The surface covered by the binder consists of a helix near the target's C-terminus, the tail that follows it, and neighbouring loops. The target is a methylated-DNA--[protein]-cysteine S-methyltransferase from unclassified Caldilineaceae, possibly one domain of it, and the binder is a nanobody. All structures and outcomes here are computed predictions, untested by experiment.

Target: MSAALTSESSLPTGVVNFTTAPCRYGAVLVAATGKGICDVHLDTNRDELTESYRRSAKSAVIWVDGDEQPPWLTAVLNLAEDPTYAFDYPLDIQGTPFQTAVWKALRKIPAGQTTTYGALANSIGKPAAIRAVGAACGANRLALVIPCHRALRKGSGPLDYRWGKAIKQKILAAEAAWVFDSIKTMPQ

Starting nanobody: QVKLEESGGGLVQAGRSLRLSCAASEHTSIINSMGWFRQAPGKERESVAVIIVAVGVASYADSVKGRFTISRDNAKKTLYLQMNSLKPEDTAVYYCAAQFQGERNFVSWGQGTQVTVSS

In silico complex, binder last:
Amino acid sequence: MSAALTSESSLPTGVVNFTTAPCRYGAVLVAATGKGICDVHLDTNRDELTESYRRSAKSAVIWVDGDEQPPWLTAVLNLAEDPTYAFDYPLDIQGTPFQTAVWKALRKIPAGQTTTYGALANSIGKPAAIRAVGAACGANRLALVIPCHRALRKGSGPLDYRWGKAIKQKILAAEAAWVFDSIKTMPQ
Amino acid sequence: QVKLEESGGGLVQAGRSLRLSCAASEHTSIINSMGWFRQAPGKERESVAVIIVAVGVASYADSVKGRFTISRDNAKKTLYLQMNSLKPEDTAVYYCAAQFQGERNFVSWGQGTQVTVSS
Repeated sequence: MSAALTSESSLPTGVVNFTTAPCRYGAVLVAATGKGICDVHLDTNRDELTESYRRSAKSAVIWVDGDEQPPWLTAVLNLAEDPTYAFDYPLDIQGTPFQTAVWKALRKIPAGQTTTYGALANSIGKPAAIRAVGAACGANRLALVIPCHRALRKGSGPLDYRWGKAIKQKILAAEAAWVFDSIKTMPQ
Repeated sequence: QVKLEESGGGLVQAGRSLRLSCAASEHTSIINSMGWFRQAPGKERESVAVIIVAVGVASYADSVKGRFTISRDNAKKTLYLQMNSLKPEDTAVYYCAAQFQGERNFVSWGQGTQVTVSS
């Protein structure tokens, strides 16, 4: 994977099925267990996604032909195409109570909206934990599904994103276009 | 609530440029996005450009890509639209609007400024 994956997140146990597909941001890798989606990664280099995932996996990983469109791939591709897609496919993620609180708060942020790490920290009742919120965003294994691209550092500093700032910019541009399109017929 | 005031409109020959400005009054709510919209006579209001204020990421209507640039000076709380290579079909009333955090829609709008492009 070309994304600078951290080793901070827990990897799933058991058998993991995975595949890759092209998407509007380049390519996406999706992985699932019997319990649900456990990884979503983005990169412009599709072959590198596959190879990096195999190298990093601690569990048995089984390649699935993406042309068969397993339901977990379809759900992620729908979300990649439409940031307002009502994503309800089960997830198989594990994290600390703090990470889980941050990820749940992120999922409440609608497409076209952004927040700061400080506002997120405040929203989970831990206003002093700004740096830890940033670390939890970096530990997110589910691109798009847990929308950490919508969380920003306060100010005009550079973008941070587990899958690279260029991809974060593409996602935010797509969400800005969605906001643009949704107001075509808005009342005055 | 924020009060938005557009300026910089006027009559201009095709091929020339204009720069629109939108000043925002003091406000307590955090602005998520701002945008420029336009309405030509007899047509629906359409989006021209939108910017996510915190990161400066913008989206444009296809008809203006490469010619128009949206930007914001956060210190001055002023939104700009640089309009280059103007065409007669760009003739419209141009509106500035703001979307606040937690709101889906653009809810604060300016009064508009007329841009007229002559051939």

Numbering runs sequentially along each chain, with no antibody scheme. At the start, the binder's CDR1 and CDR3 hydrogen-bond to the target's Gly112–Thr114 loop, while CDR2, CDR3 and the framework rest on the helix from Leu172 to Ile183. Each trial edits the best design so far, called the template, and is compared with it.

Trial 1 makes R104Y and N105W in CDR3. Owing to these edits, the complex is predicted to weaken. The binder's Arg104 lies against the target's Trp178, and Asn105 against Met186. With aromatic rings at both positions the model finds no reliable pose, so there are no new contacts to interpret. The template stays.

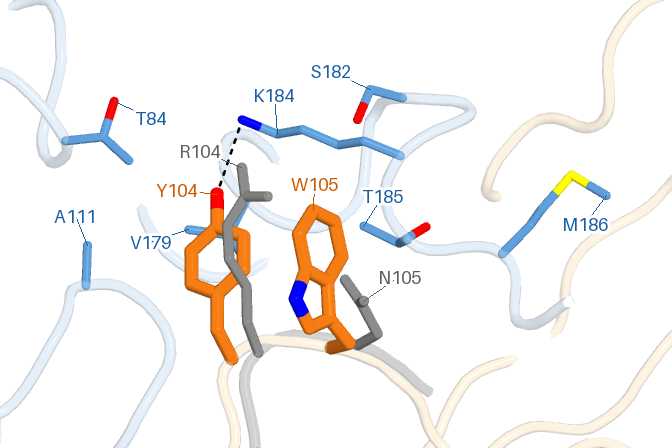
R104Y and N105W near the target's Val179, Ser182 and Met186, with old side chains gray, new ones orange and target residues blue. Here and below, any dashes link polar atoms that lie close in one sampled model; the text counts only contacts that most of the models share.

Trial 2 makes Q101K in CDR3. My read is a probable gain in predicted affinity. The binder's Gln101 hydrogen-bonds to the backbone of the target's Thr114, whereas lysine only grazes Gln113. The contacts do not explain the gain, though they suggest that this bond is dispensable. Q101K enters the template.

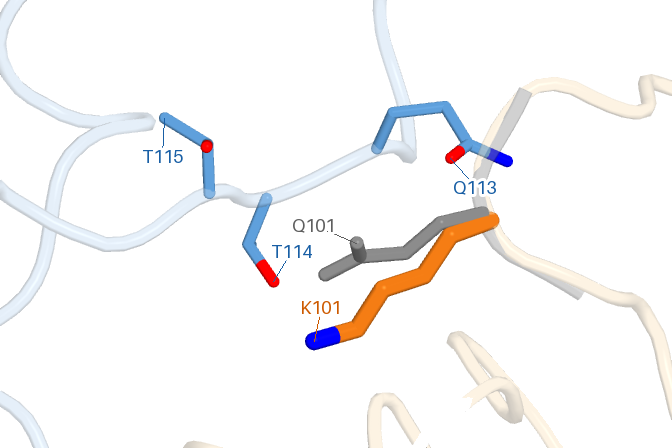
Q101K beside the target's Gln113, Thr114 and Thr115.

Trial 3 changes two residues, S33G in CDR1 and R104L in CDR3. The modelled hold on the target is looser. The binder's Ser33 brushes the target's Gly112, and glycine keeps no lasting contact. Leu104 trades arginine's faint touch on Trp178 for an equally faint one on Val179. Glycine may loosen CDR1, but the two effects cannot be separated, and neither edit is kept.

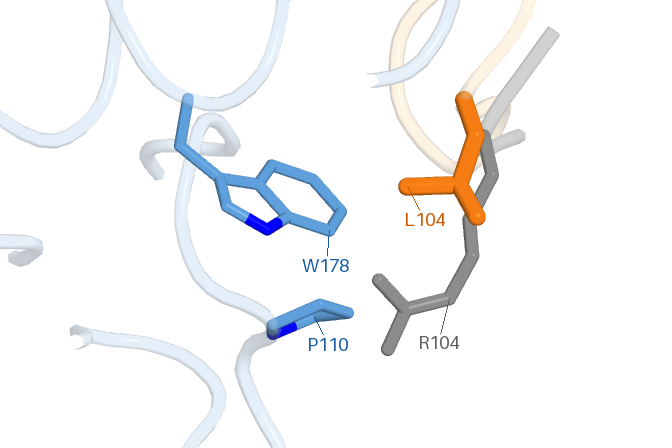
R104L with the target's Pro110 and Trp178.

Trial 4 makes F100T in CDR3. The prediction suggests poorer binding. The backbone of the binder's Phe100 hydrogen-bonds to the target's Gln113, which threonine scarcely reaches. Since the lost bond belongs to the main chain, I infer that phenylalanine helps shape the loop. New packing of framework Arg45 and Trp109 on the target's Met186 does not compensate, and Phe100 stays.

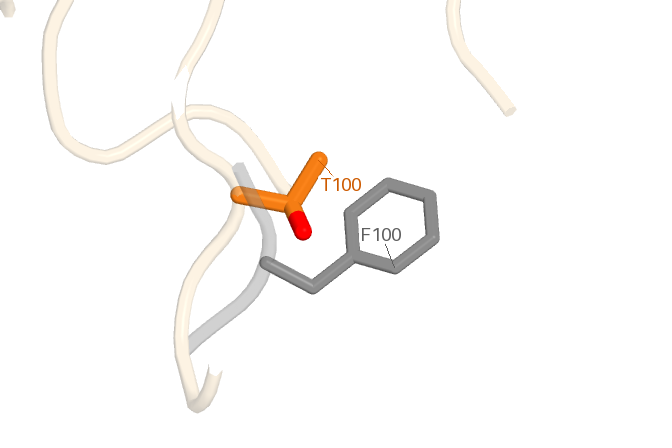
F100T, with no target residue near enough to be drawn.

Trial 5 pairs V57Y in CDR2 with F100N in CDR3. With these edits, the complex is expected to weaken greatly. The binder's Val57 sits on the target's Leu172 and Ala173, and Phe100 supplies its backbone bond to Gln113. The variant has no trustworthy pose. Tyrosine may be too bulky against the helix, or asparagine may unsettle CDR3. Both are dropped.

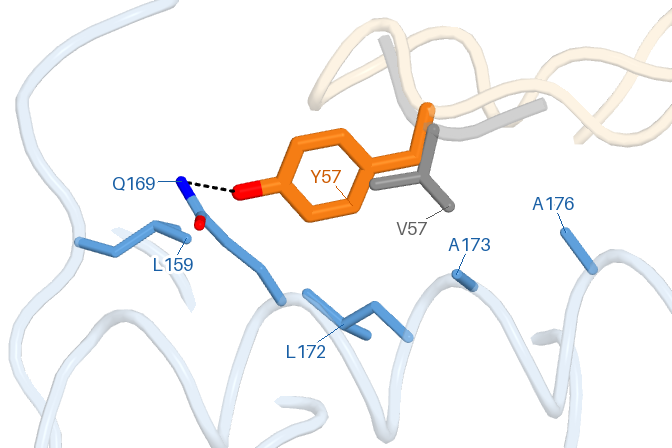
V57Y among the target's Gln169, Leu172, Ala173 and Ala176.

Trial 6 makes N32D in CDR1. I read this as a probable loss of predicted affinity. The binder's Asn32 hydrogen-bonds to the backbone of the target's Gly112 and Thr114, bonds additionally to Thr114, and packs on Gln113. Aspartate only skims these residues, and the pose shifts. It has nearly the same shape but lacks the amide's hydrogen-bond donor, which this loop probably needs. Asn32 stays.

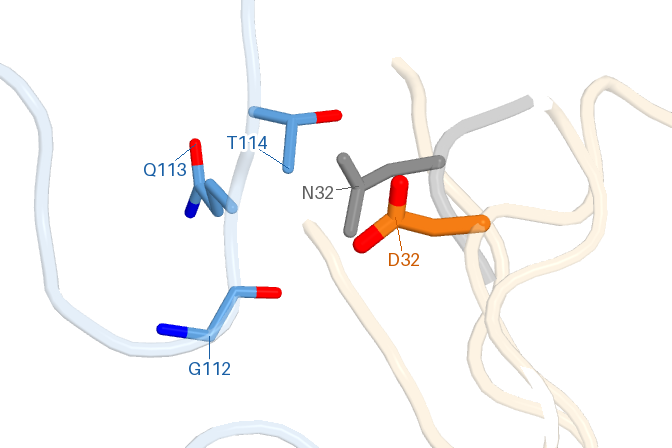
N32D at the target's Gly112, Gln113 and Thr114.

Trial 7 changes I52T in CDR2 and N105T in CDR3. The computed hold is much looser. The binder's Ile52 packs on the target's Ala176, which the smaller, polar threonine hardly touches. Thr105 settles on Met186 more fully than asparagine does, but the binder's Val55, Ser59 and Phe106 lose packing on Leu172, Ala176 and Val179, respectively. Thinner hydrophobic cover of the helix is a plausible cause, though neither edit is isolated. The template stays.

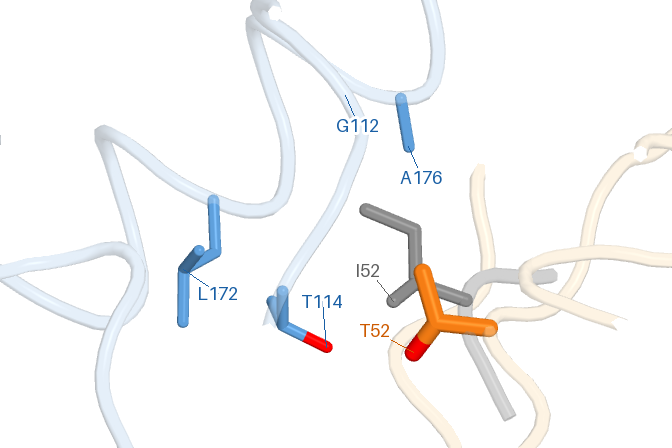
I52T with the target's Leu172 and Ala176.

Trial 8 makes A54P and V57I, both in CDR2. Modelling suggests poorer binding. The binder's Ala54 lightly touches the target's Thr114 and Leu152, and proline retains only the first. Ile57 keeps valine's contacts with Leu172 and Ala173 and adds Gln169. Elsewhere, the binder gains a bond from Ser47 to Asp181 but loses packing from Ser47, Val55 and Ser59. Proline's rigid backbone could be distorting CDR2. The pair is not kept.

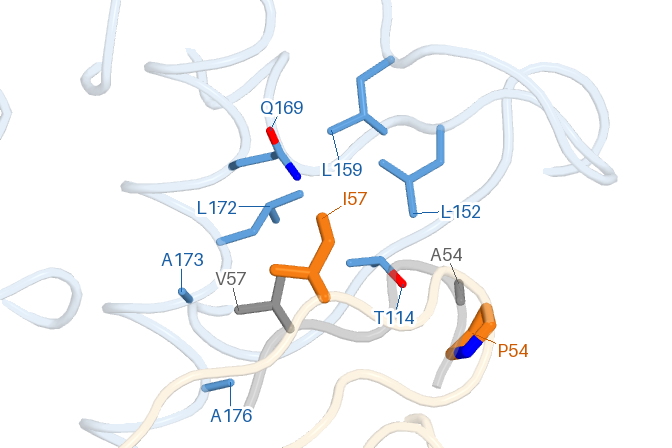
V57I and A54P near the target's Thr114, Leu152, Gln169, Leu172 and Ala173.

Trial 9 makes S59Y in CDR2 and F106I in CDR3. After these edits, the complex is predicted to hold about as well as before. The binder's Tyr59 rests on the target's Ala173, where serine meets Ala176 and Ala177. Ile106 gives up phenylalanine's packing on Val179 and Ile183. The pose shifts, and gains and losses around Leu172 and Phe180 may cancel. The template stays.

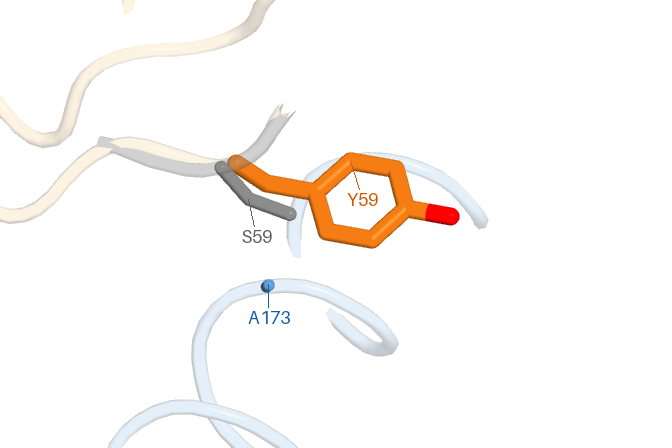
S59Y by the target's Ala173, with the old binder laid onto the new pose.

Trial 10 makes V57I alone. My read is probably higher predicted affinity. Isoleucine's extra carbon again reaches the target's Gln169 while keeping Leu172 and Ala173. The binder's Val50 gains packing on Ala176 and Arg45 on Met186, and Ile52 takes over from Val55 on Leu172. A slightly longer aliphatic chain seems to fit this stretch of helix, which points to A54P as the liability in trial 8. V57I joins the template.

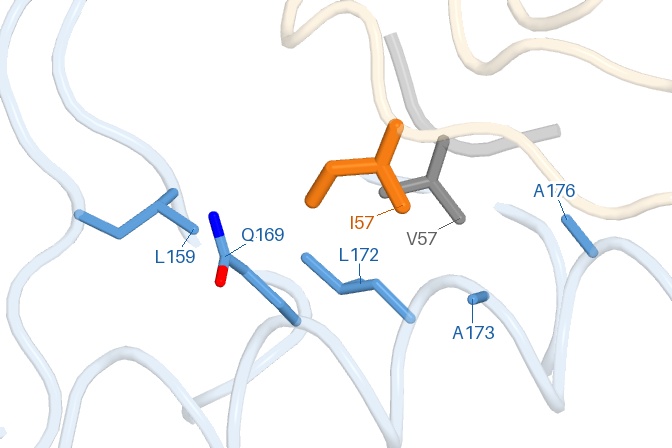
V57I against the target's Gln169, Leu172 and Ala173.

Trial 11 changes E103D and R104P in CDR3. The modelled hold is tighter. The binder's Glu103 has a backbone bond to the target's Gln113, which fades to a light touch with aspartate. Pro104 packs on Pro110 and Gln113, whereas arginine only brushes Val179 and Ile183. The binder's Gln99 also gains a bond to Gln113, and Val107 replaces Phe106 on Ile183. Proline may set a useful turn, but the credit belongs to the pair. Both enter the template.

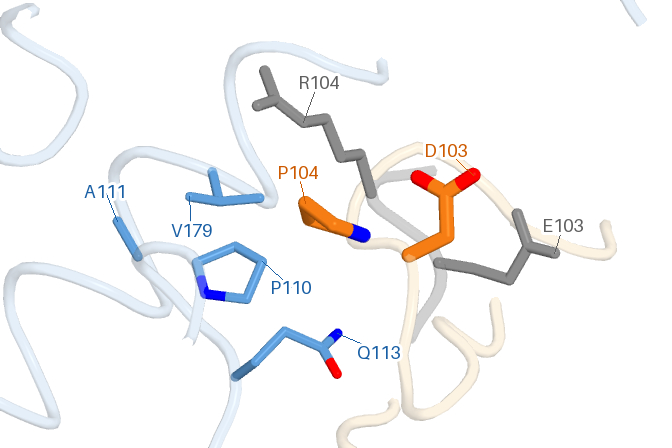
R104P and E103D near the target's Pro110, Gln113 and Val179.

Trial 12 makes N32L in CDR1. The calculation suggests far poorer binding. Leucine still packs on the target's Gln113, but its side chain cannot make asparagine's hydrogen bonds to Gly112 and Thr114. The binder's Gln99, Phe100 and Pro104 also lose their grip on Gln113, so Asn32 appears to position the whole patch. It stays.

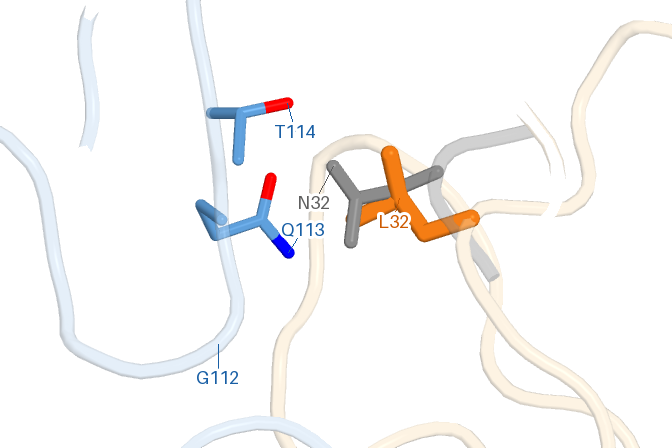
N32L at the target's Gly112, Gln113 and Thr114.

Trial 13 makes S33A in CDR1. Owing to this edit, the complex is predicted to weaken sharply. Alanine packs on the target's Phe180, which the binder's Ser33 only grazes, while Ser59 loses Ala173. These small changes do not account for the size of the drop. The serine hydroxyl, also missing in trial 3, may support the binder's own structure. Ser33 stays.

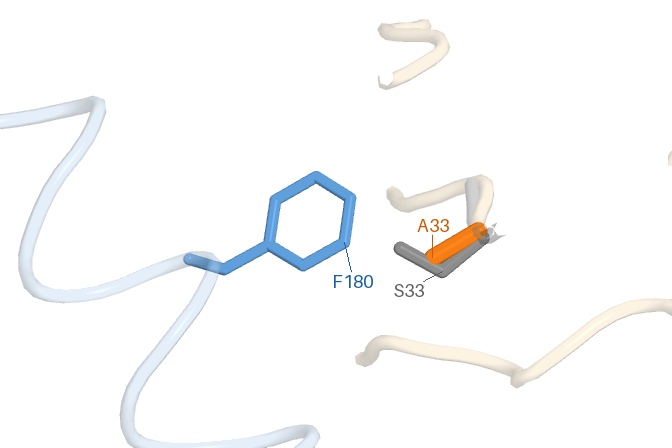
S33A next to the target's Phe180.

Trial 14 pairs N32Y in CDR1 with N105R in CDR3. I read a probably large loss of predicted affinity. The binder's Tyr32 covers the target's Gly112, Gln113 and Thr114 without asparagine's hydrogen bonds. Arg105 just reaches Met186, where Asn105 has no stable contact. The binder's Val55, Gln99 and Pro104 lose contacts too. The result fits the other replacements of Asn32, although arginine may contribute. Neither edit is kept.

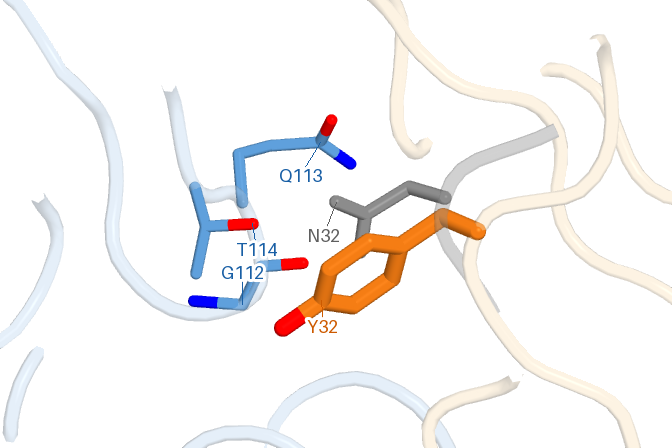
N32Y over the target's Gly112, Gln113 and Thr114.

Trial 15 changes F100Y in CDR3. The expected hold is looser. Both residues make the same backbone bond to the target's Gln113, so the contacts offer no explanation. Taken with the threonine and asparagine variants, this hints that the binder prefers a nonpolar ring here for its own packing. Phe100 stays.

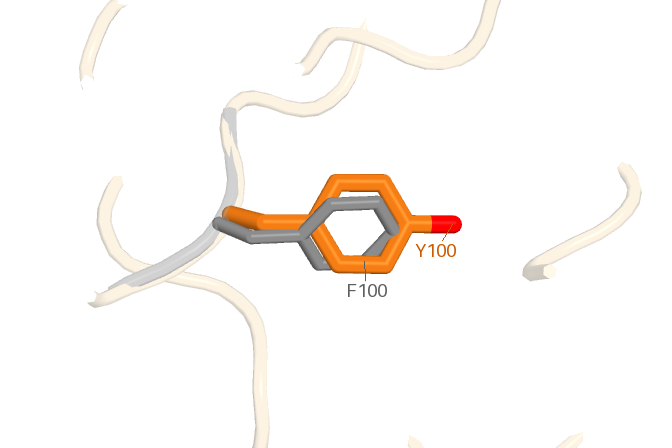
F100Y, with no target residue close enough to be shown.

Trial 16 makes Q99V and N105Y in CDR3. Modelling suggests better binding. The binder's Gln99 hydrogen-bonds to the target's Gln113, while valine packs on Phe180. Tyr105 fills a previously idle position, lying on Val179 and Ile183 and bonding to Ser182. The binder's Asn32 loses its additional bond to Thr114, Phe100 loses its bond to Gln113, and Asp103 replaces Pro104 on Pro110. Better burial of the helix plausibly outweighs these losses, though the edits are tested only together. Both are kept.

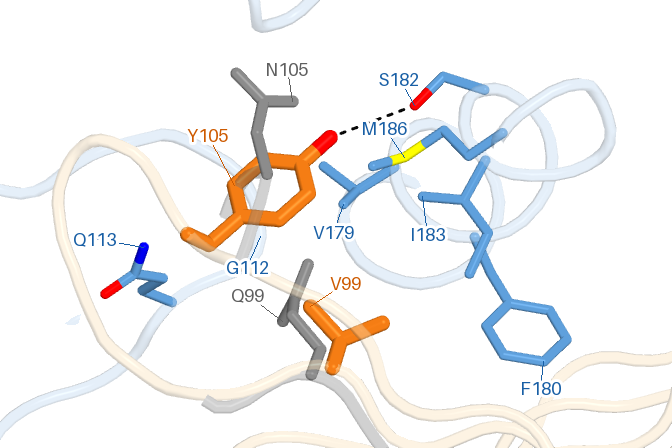
Q99V and N105Y with the target's Gln113, Val179, Phe180, Ser182 and Ile183.

This design is the overall best, carrying V57I, Q99V, Q101K, E103D, R104P and N105Y. It is predicted to bind far better than the start, and its modelled interface is confident.

Final nanobody: QVKLEESGGGLVQAGRSLRLSCAASEHTSIINSMGWFRQAPGKERESVAVIIVAVGIASYADSVKGRFTISRDNAKKTLYLQMNSLKPEDTAVYYCAAVFKGDPYFVSWGQGTQVTVSS

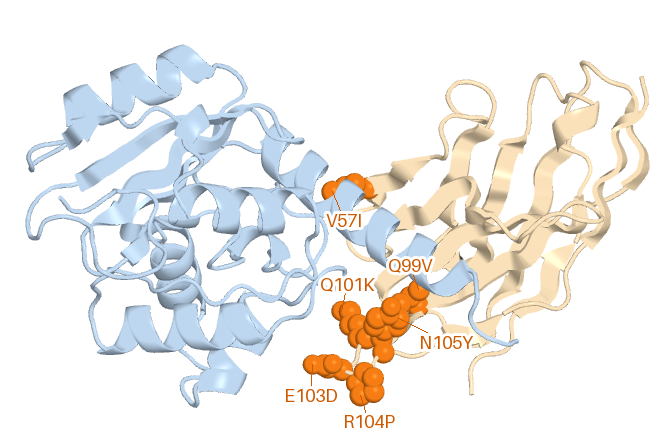
The whole final complex, with the target pale blue, the binder pale orange and side chains that differ from the start as orange spheres.

The predictions favor a binder that meets the target's loop with hydrogen bonds and its helix with mostly hydrophobic side chains. At the loop, they favor Asn32, whose amide suits the backbone of Gly112 and Thr114, with the backbone of Gly102 bonding to Gln113. Along the helix, they favor aliphatic Ile52 and Ile57 over the Gln169–Ala176 stretch, and Phe37, Val50, Ala97 and Val99 around the target's Phe180. Tyr105 offers a ring to Val179 and Ile183 and a hydrogen bond to Ser182, while Val107 and Trp109 extend the cover toward the tail. Lys101, the Asp103–Pro104 pair, Ser33 and Phe100 are also preferred, for reasons that are less clear.

The predictions disfavor acidic, aliphatic or aromatic replacements of Asn32, removing the hydroxyl of Ser33, polar substitutes for Phe100, and probably proline at binder position 54. Threonine at 52, tyrosine at 57 and the Tyr104–Trp105 combination are suspect, but appear only in paired edits.